# Shaping a nanobody against a BolA-like protein

The target is a BolA-like protein from Pezizomycotina.

Target sequence: MSASSGVTPESLKALLEEKVGAVHVEIADLSGGCGQMFEAVIVSQQFEKKTTLARHRLVNAALKEQIAAIHAWTPKCHTPEEWEKKKAQA

Starting nanobody, numbered sequentially along the chain: QVQLVEYGGGSVQAGGYLRLSCVASGSDGIFWEMGWYRQAPGKERELVASIFKSGGANYADSVKGRFTISRDNAKNTVYLQMNSLKPEDTAVYYCAALESPFSEGDYWGQGTQVTVSS

Predicted structure:
Amino acid sequence: MSASSGVTPESLKALLEEKVGAVHVEIADLSGGCGQMFEAVIVSQQFEKKTTLARHRLVNAALKEQIAAIHAWTPKCHTPEEWEKKKAQA
Amino acid sequence: QVQLVEYGGGSVQAGGYLRLSCVASGSDGIFWEMGWYRQAPGKERELVASIFKSGGANYADSVKGRFTISRDNAKNTVYLQMNSLKPEDTAVYYCAALESPFSEGDYWGQGTQVTVSS
């Protein structure tokens, strides 16, 4: 097992809800539980009228300490409207 | 001074294919995120696909299964393989990148025209 970062899906979700206004968050630890590689689905109204790169900058600024402590971070950012459309097409 | 330069645009018949590449220069490191956006006349610029240094990728639903993004970190180059092209894919395609996850701004290329005829 790789050394733990101290970052957890629960801690990331809490920060995204608090700092990014996320109304839906799905976090996967891709490092086998070592907290070193995460993929996240993040749904927030704060992403409206922003490009994907601007959304990533917003998220990364809110999670600066956590991202610096881990090996890989993959955000997938949607507005609530985009997320509802995505779910309807599934 | 970072520069992004797109290659591979052009005209093709519907059902055809194109491969775009974007070369980034002016950085000593590997870019954290690189991707492709497009803008058709009268429409807003939209994500087509992006790929992170780790290899994770995002795709717009409209291109999923038809387009594949990849990157060569040693060359700071990102590629977009565009298969099964449709007239709706006609747009200017822009390369864009974040140098680090904490960058305060992003970089954009000048764009390359892709035209798909029916």

All structures and binding effects here are computed rather than measured.

## The three CDRs and the target's helical face

Problem: I'm planning to introduce p.Glu33Ser/p.Ala57Ser into the nanobody. What happens to binding?

Solution: Predicted binding falls sharply, and the candidate cannot be placed reliably on the target. In the parent, the best design so far, CDR1's Glu33 rests against target Leu53 and hydrogen-bonds to target His56, while CDR2's Ala57 only grazes target Lys76. Serine may be too short to replace the glutamate, but the two swaps cannot be judged separately.

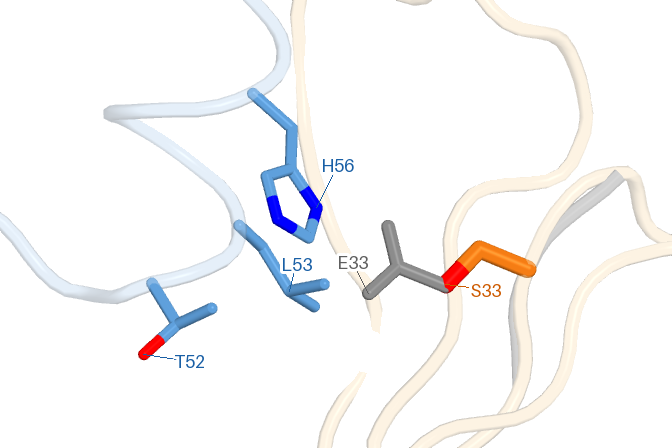
The p.Glu33Ser swap, with the old side chain gray, the new one orange, and target Thr52, Leu53 and His56 blue. Only one of the repeated predictions is pictured each time, with dashes for its possible hydrogen bonds; the discussion ignores those that don't recur across predictions.

Problem: Should p.Pro101Val/p.Asp106Lys, both in CDR3, be avoided?

Solution: Yes, modelled binding drops steeply, with no convincing complex. The parent's Pro101 backbone hydrogen-bonds to target Asn60, and its Asp106 touches target Leu53 and forms a salt bridge with target Arg57. Lysine would put a positive charge beside that arginine, though losing the proline may also matter.

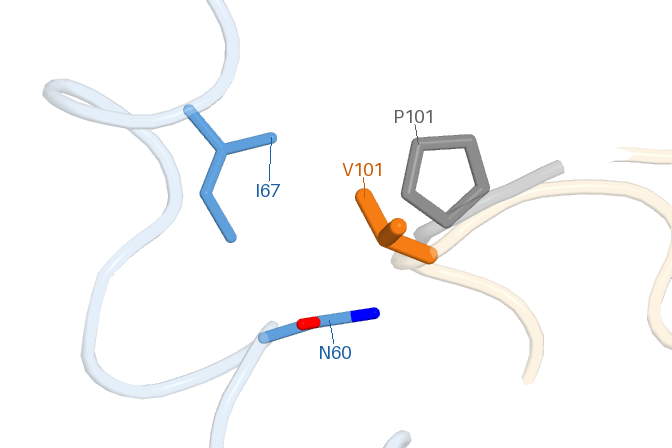
The p.Pro101Val swap, overlaid on the parent's pose, with target Asn60 and Ile67.

Problem: Is p.Leu98Ile in CDR3 likely to harm binding?

Solution: Yes, it is predicted to be harmful. Both side chains lie against target Leu53 and Arg57, and binder Trp32 even gains a contact with target His56. The contacts don't explain the loss; perhaps isoleucine's branch near the backbone fits less comfortably.

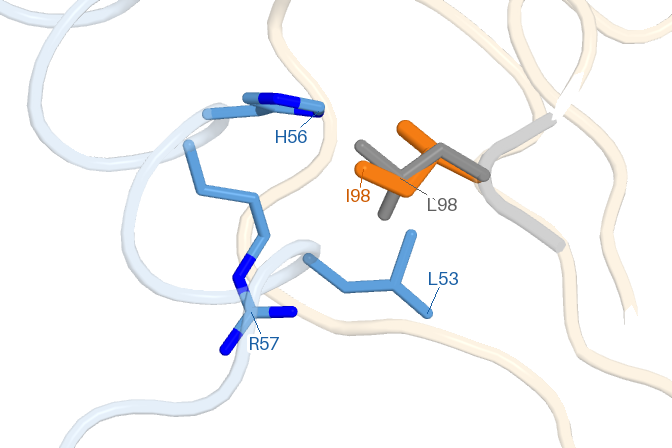
The p.Leu98Ile swap beside target Leu53, His56 and Arg57.

Problem: Is the p.Asn58Asp candidate worth synthesizing if my goal is tighter binding?

Solution: Yes, predicted binding improves, and this becomes the parent. CDR2's Asn58 touches target Lys76 and hydrogen-bonds to the backbone of target Pro75. Aspartate keeps only the lysine contact, and binder Tyr37 loses touch with target Leu53. A negative charge beside the positive lysine plausibly outweighs those losses.

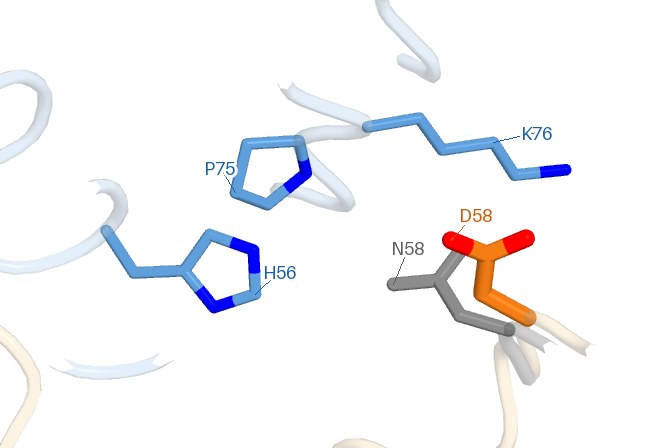
The p.Asn58Asp swap with target His56, Pro75 and Lys76.

Problem: Is p.Ala97Phe/p.Asp106Leu likely to strengthen binding?

Solution: No, it is expected to weaken it greatly, and no dependable pose emerges. CDR3's Ala97, which just brushes target Leu53, becomes a bulky ring, while leucine cannot make Asp106's salt bridge to target Arg57. Crowding, the lost charge or both could be responsible.

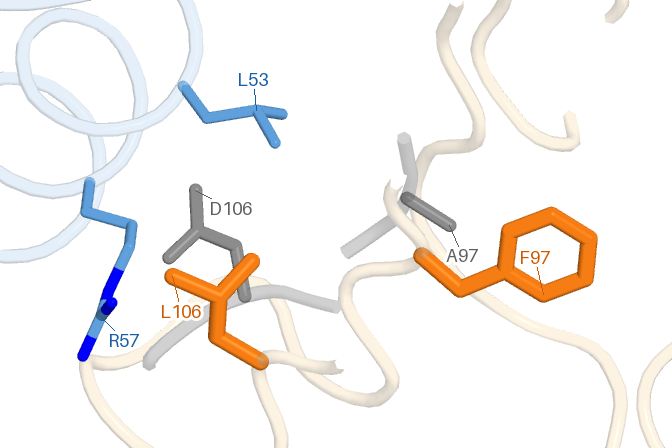
The p.Ala97Phe/p.Asp106Leu swaps near target Leu53 and Arg57.

## CDR2 and the target's strand

Problem: I'm planning to introduce p.Phe52Leu. What happens to binding?

Solution: Computed binding decreases sharply. The binder's Phe52 spans target His56, Thr74 and Pro75, bridging a helix and a strand, whereas leucine reaches only Thr74. Binder Tyr37 gains packing against target Leu53 and a hydrogen bond to its backbone, but that apparently cannot replace the ring's broad, flat surface.

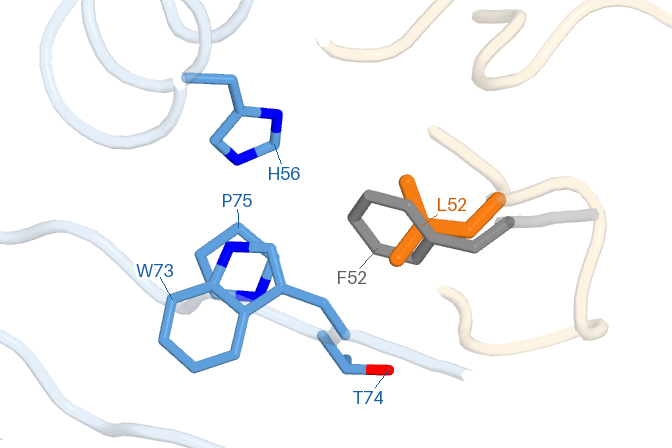
The p.Phe52Leu swap among target His56, Trp73, Thr74 and Pro75.

Problem: Should p.Ala57Thr be avoided?

Solution: No, it boosts predicted binding and joins Asp58 in the parent. Threonine adds a hydroxyl and a methyl group, yet like alanine it only skims target Lys76. Elsewhere, the binder's framework residue Trp108 gains a contact with target Thr51. The benefit may be indirect, as the local contacts don't account for it.

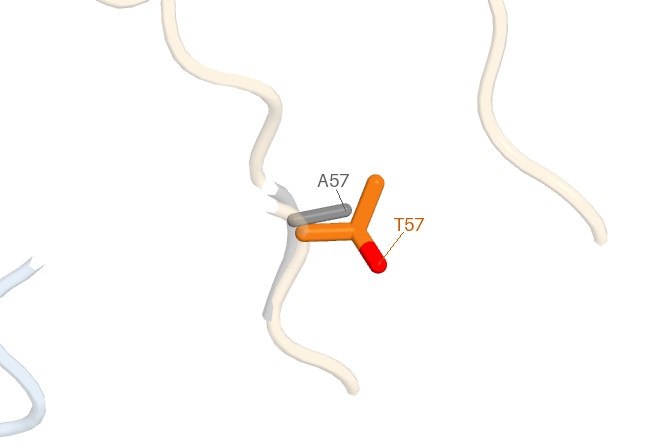
The p.Ala57Thr swap, with no target residue near enough to draw.

Problem: Is p.Glu33Asp/p.Phe52His likely to harm binding?

Solution: Yes, the predicted harm is large, and the candidate's placement is uncertain. Aspartate keeps Glu33's charge but has less reach toward target His56. Histidine offers a smaller, more polar ring where Phe52 meets target His56, Thr74 and Pro75. Both swaps alter partners of the same target histidine, and either could cause the loss.

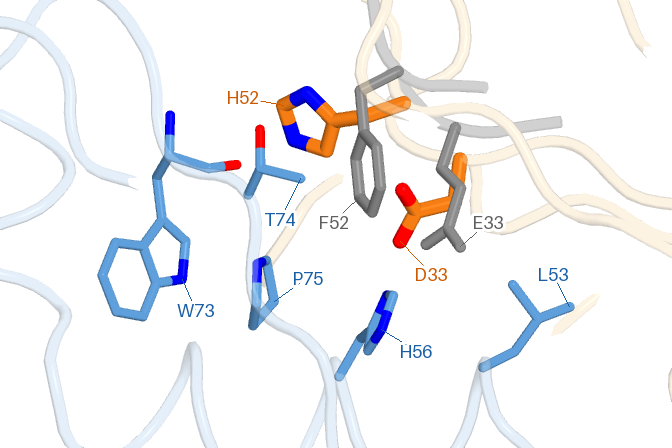
The p.Glu33Asp/p.Phe52His swaps with target Leu53, His56, Thr74 and Pro75.

## CDR3 along the target's helices

Problem: Is p.Pro101Ile worth synthesizing for tighter binding?

Solution: No, it is predicted to bind far worse. Isoleucine keeps the backbone hydrogen bond to target Asn60 and adds packing against target Asn60 and Ile67, so the contacts alone would mislead. Proline's ring restricts the backbone, and it may hold CDR3 in a shape that suits this surface.

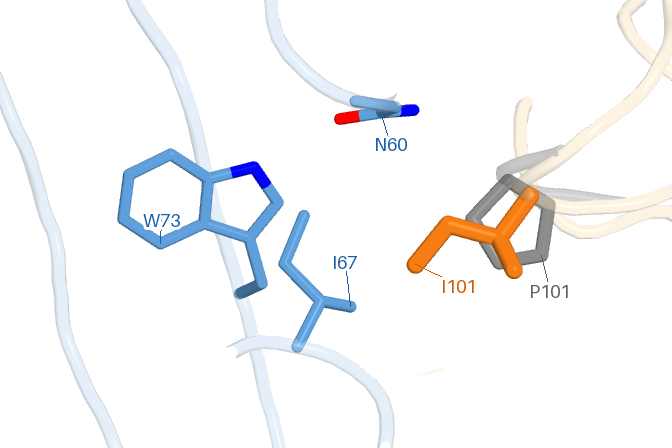
The p.Pro101Ile swap beside target Asn60, Ile67 and Trp73.

Problem: Is p.Gly105Thr likely to strengthen binding?

Solution: No, the prediction is neutral, so the parent stays. Glycine and threonine both make only glancing contact with target Arg57. Binder Pro101 now meets target Ile67, and binder Phe102 meets target Ala68, without evident benefit.

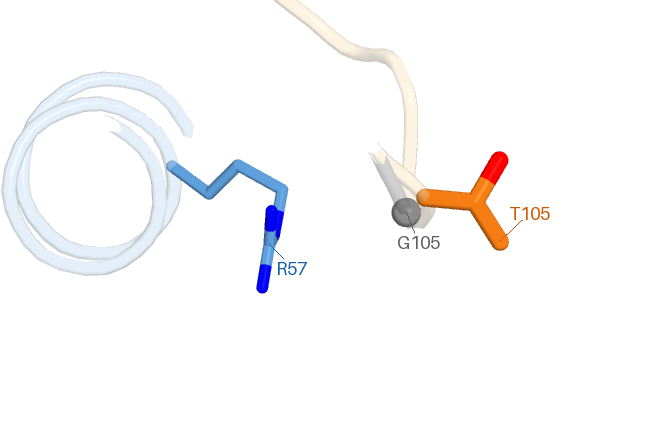
The p.Gly105Thr swap near target Arg57.

Problem: I'm planning to introduce p.Leu98His. What happens to binding?

Solution: Modelled binding decreases steeply. Histidine still touches target Leu53 but trades leucine's packing on target Arg57 for a hydrogen bond. Other contacts shuffle: binder Tyr37 and Trp108 settle onto target Leu53 as binder Glu33 leaves it, and binder Trp32 loses target Trp73. Together with the isoleucine result, this suggests that both leucine's shape and its nonpolar character matter.

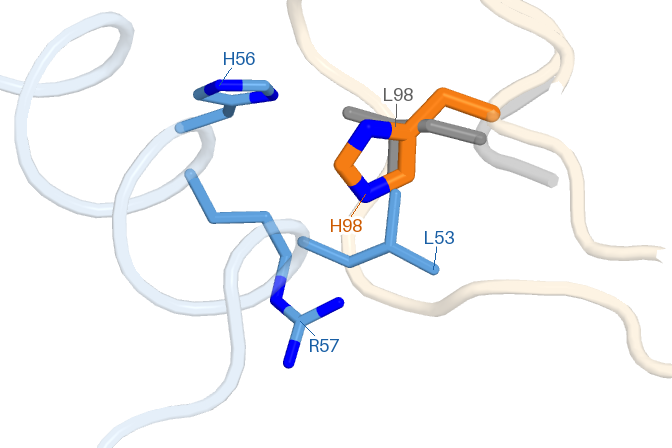
The p.Leu98His swap with target Leu53, His56 and Arg57.

Problem: Should p.Phe52Ile/p.Phe102Tyr be avoided?

Solution: Yes, predicted binding drops heavily, leaving no trustworthy pose. The parent's Phe102 nestles against target Asn60, Lys64 and Ile67, where tyrosine would need room for a hydroxyl. However, losing the ring at binder position 52 was already costly with leucine, so tyrosine's own effect remains unknown.

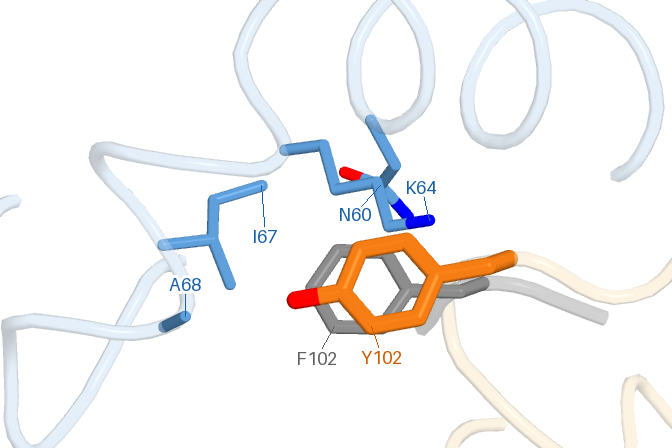
The p.Phe102Tyr swap among target Asn60, Lys64, Ile67 and Ala68.

## Loop positions facing strand and helix

Problem: Is p.Ser54Thr in CDR2 likely to harm binding?

Solution: No, it is predicted to be neutral, and it is not carried forward. Serine and threonine both sit against Ala72 on the target's strand. The extra methyl group seems to be tolerated without finding a new partner.

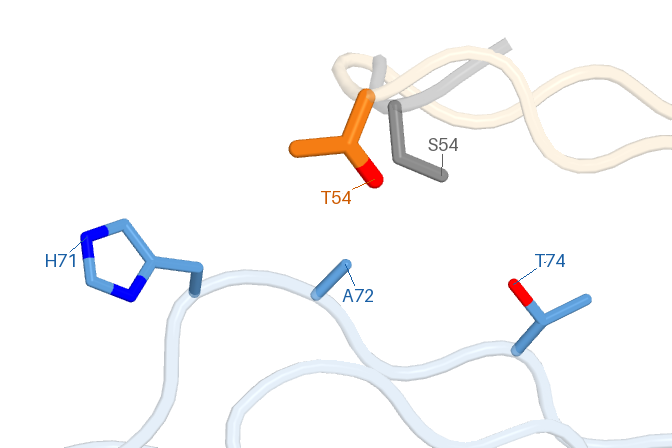
The p.Ser54Thr swap beside target His71, Ala72 and Thr74.

Problem: Is p.Gly105Ser worth synthesizing if I want tighter binding?

Solution: Probably not; computed binding looks unchanged, and the parent keeps glycine. Serine, like glycine and threonine, hardly reaches target Arg57. This CDR3 position appears too peripheral for a small polar side chain to matter.

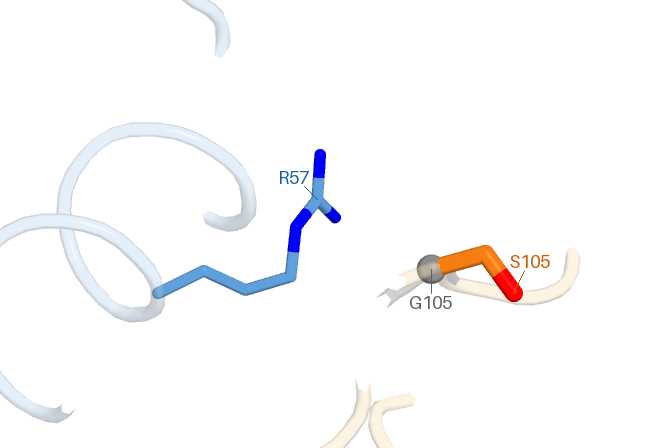
The p.Gly105Ser swap near target Arg57.

Problem: Is p.Phe52Ser likely to strengthen binding?

Solution: No, it is expected to weaken it severely. Serine holds none of phenylalanine's contacts with target His56, Thr74 and Pro75. Binder Trp32 also leaves target Trp73 and Pro75 for Ile67, and binder Pro101 gains packing on target Asn60. A small polar group seemingly cannot fill the ring's place.

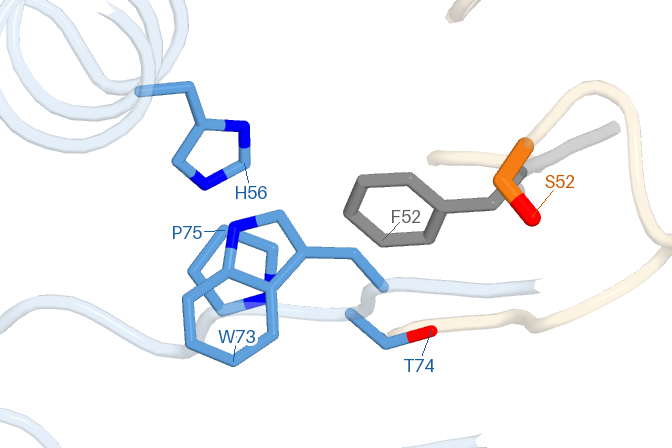
The p.Phe52Ser swap with target His56, Trp73, Thr74 and Pro75.

Problem: I'm planning to introduce p.Trp32Tyr/p.Ser54Gly. What happens to binding?

Solution: Predicted binding increases, and both swaps are kept. In CDR1, Trp32's packing against target Trp73 and Pro75 gives way to a hydrogen bond from Tyr32 to that Trp73's backbone. In CDR2, Gly54 gives up serine's packing on target Ala72, only brushing it and target Met37. Binder Pro101 gains target Ile67, while binder Trp108 loses target Thr51. Tyrosine's hydroxyl may suit the strand's polar backbone, and glycine may relax its loop, but neither can be credited alone.

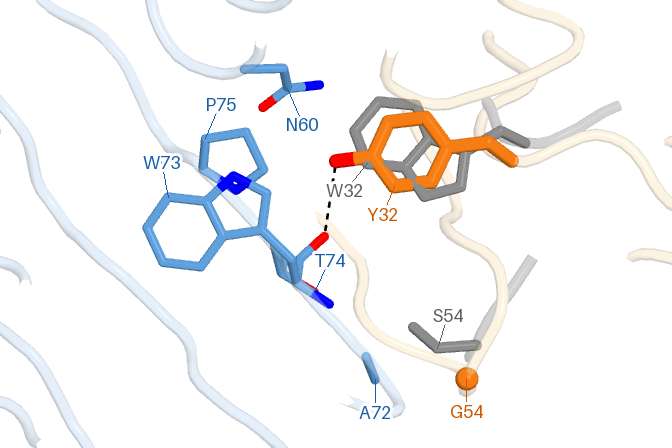
The p.Trp32Tyr/p.Ser54Gly swaps with target Asn60, Ala72, Trp73, Thr74 and Pro75.

## The whole interface

The best design carries p.Trp32Tyr/p.Ser54Gly/p.Ala57Thr/p.Asn58Asp. Its interface is modelled with confidence, and it is predicted to bind far better than the start.

Final sequence: QVQLVEYGGGSVQAGGYLRLSCVASGSDGIFYEMGWYRQAPGKERELVASIFKGGGTDYADSVKGRFTISRDNAKNTVYLQMNSLKPEDTAVYYCAALESPFSEGDYWGQGTQVTVSS

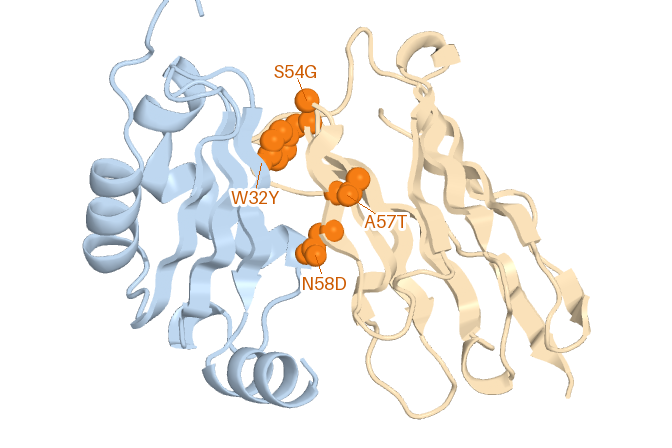
The final complex, with the target pale blue, the binder pale orange and the side chains that differ from the start as orange spheres.

Along the target's strand, the predictions favor a broad nonpolar ring, Phe52, spanning target His56, Thr74 and Pro75, and an acidic Asp58 beside target Lys76. They also favor binder Thr57, whose backbone hydrogen-bonds to that lysine in the final model, and Tyr32 paired with Gly54.

On the helical face, they favor binder Leu98 against target Leu53 and Arg57, and a rigid Pro101 by target Asn60. It also looks prudent to keep the binder's long acidic Glu33 for target His56, aromatic Phe102 for target Ile67, and acidic Asp106 for target Arg57, although these were changed only in double swaps.

The predictions argue against shrinking binder Phe52, reshaping Leu98 or making it polar, and replacing Pro101 with a branched side chain, even when new contacts appear. Serine or threonine at binder position 105 makes little predicted difference.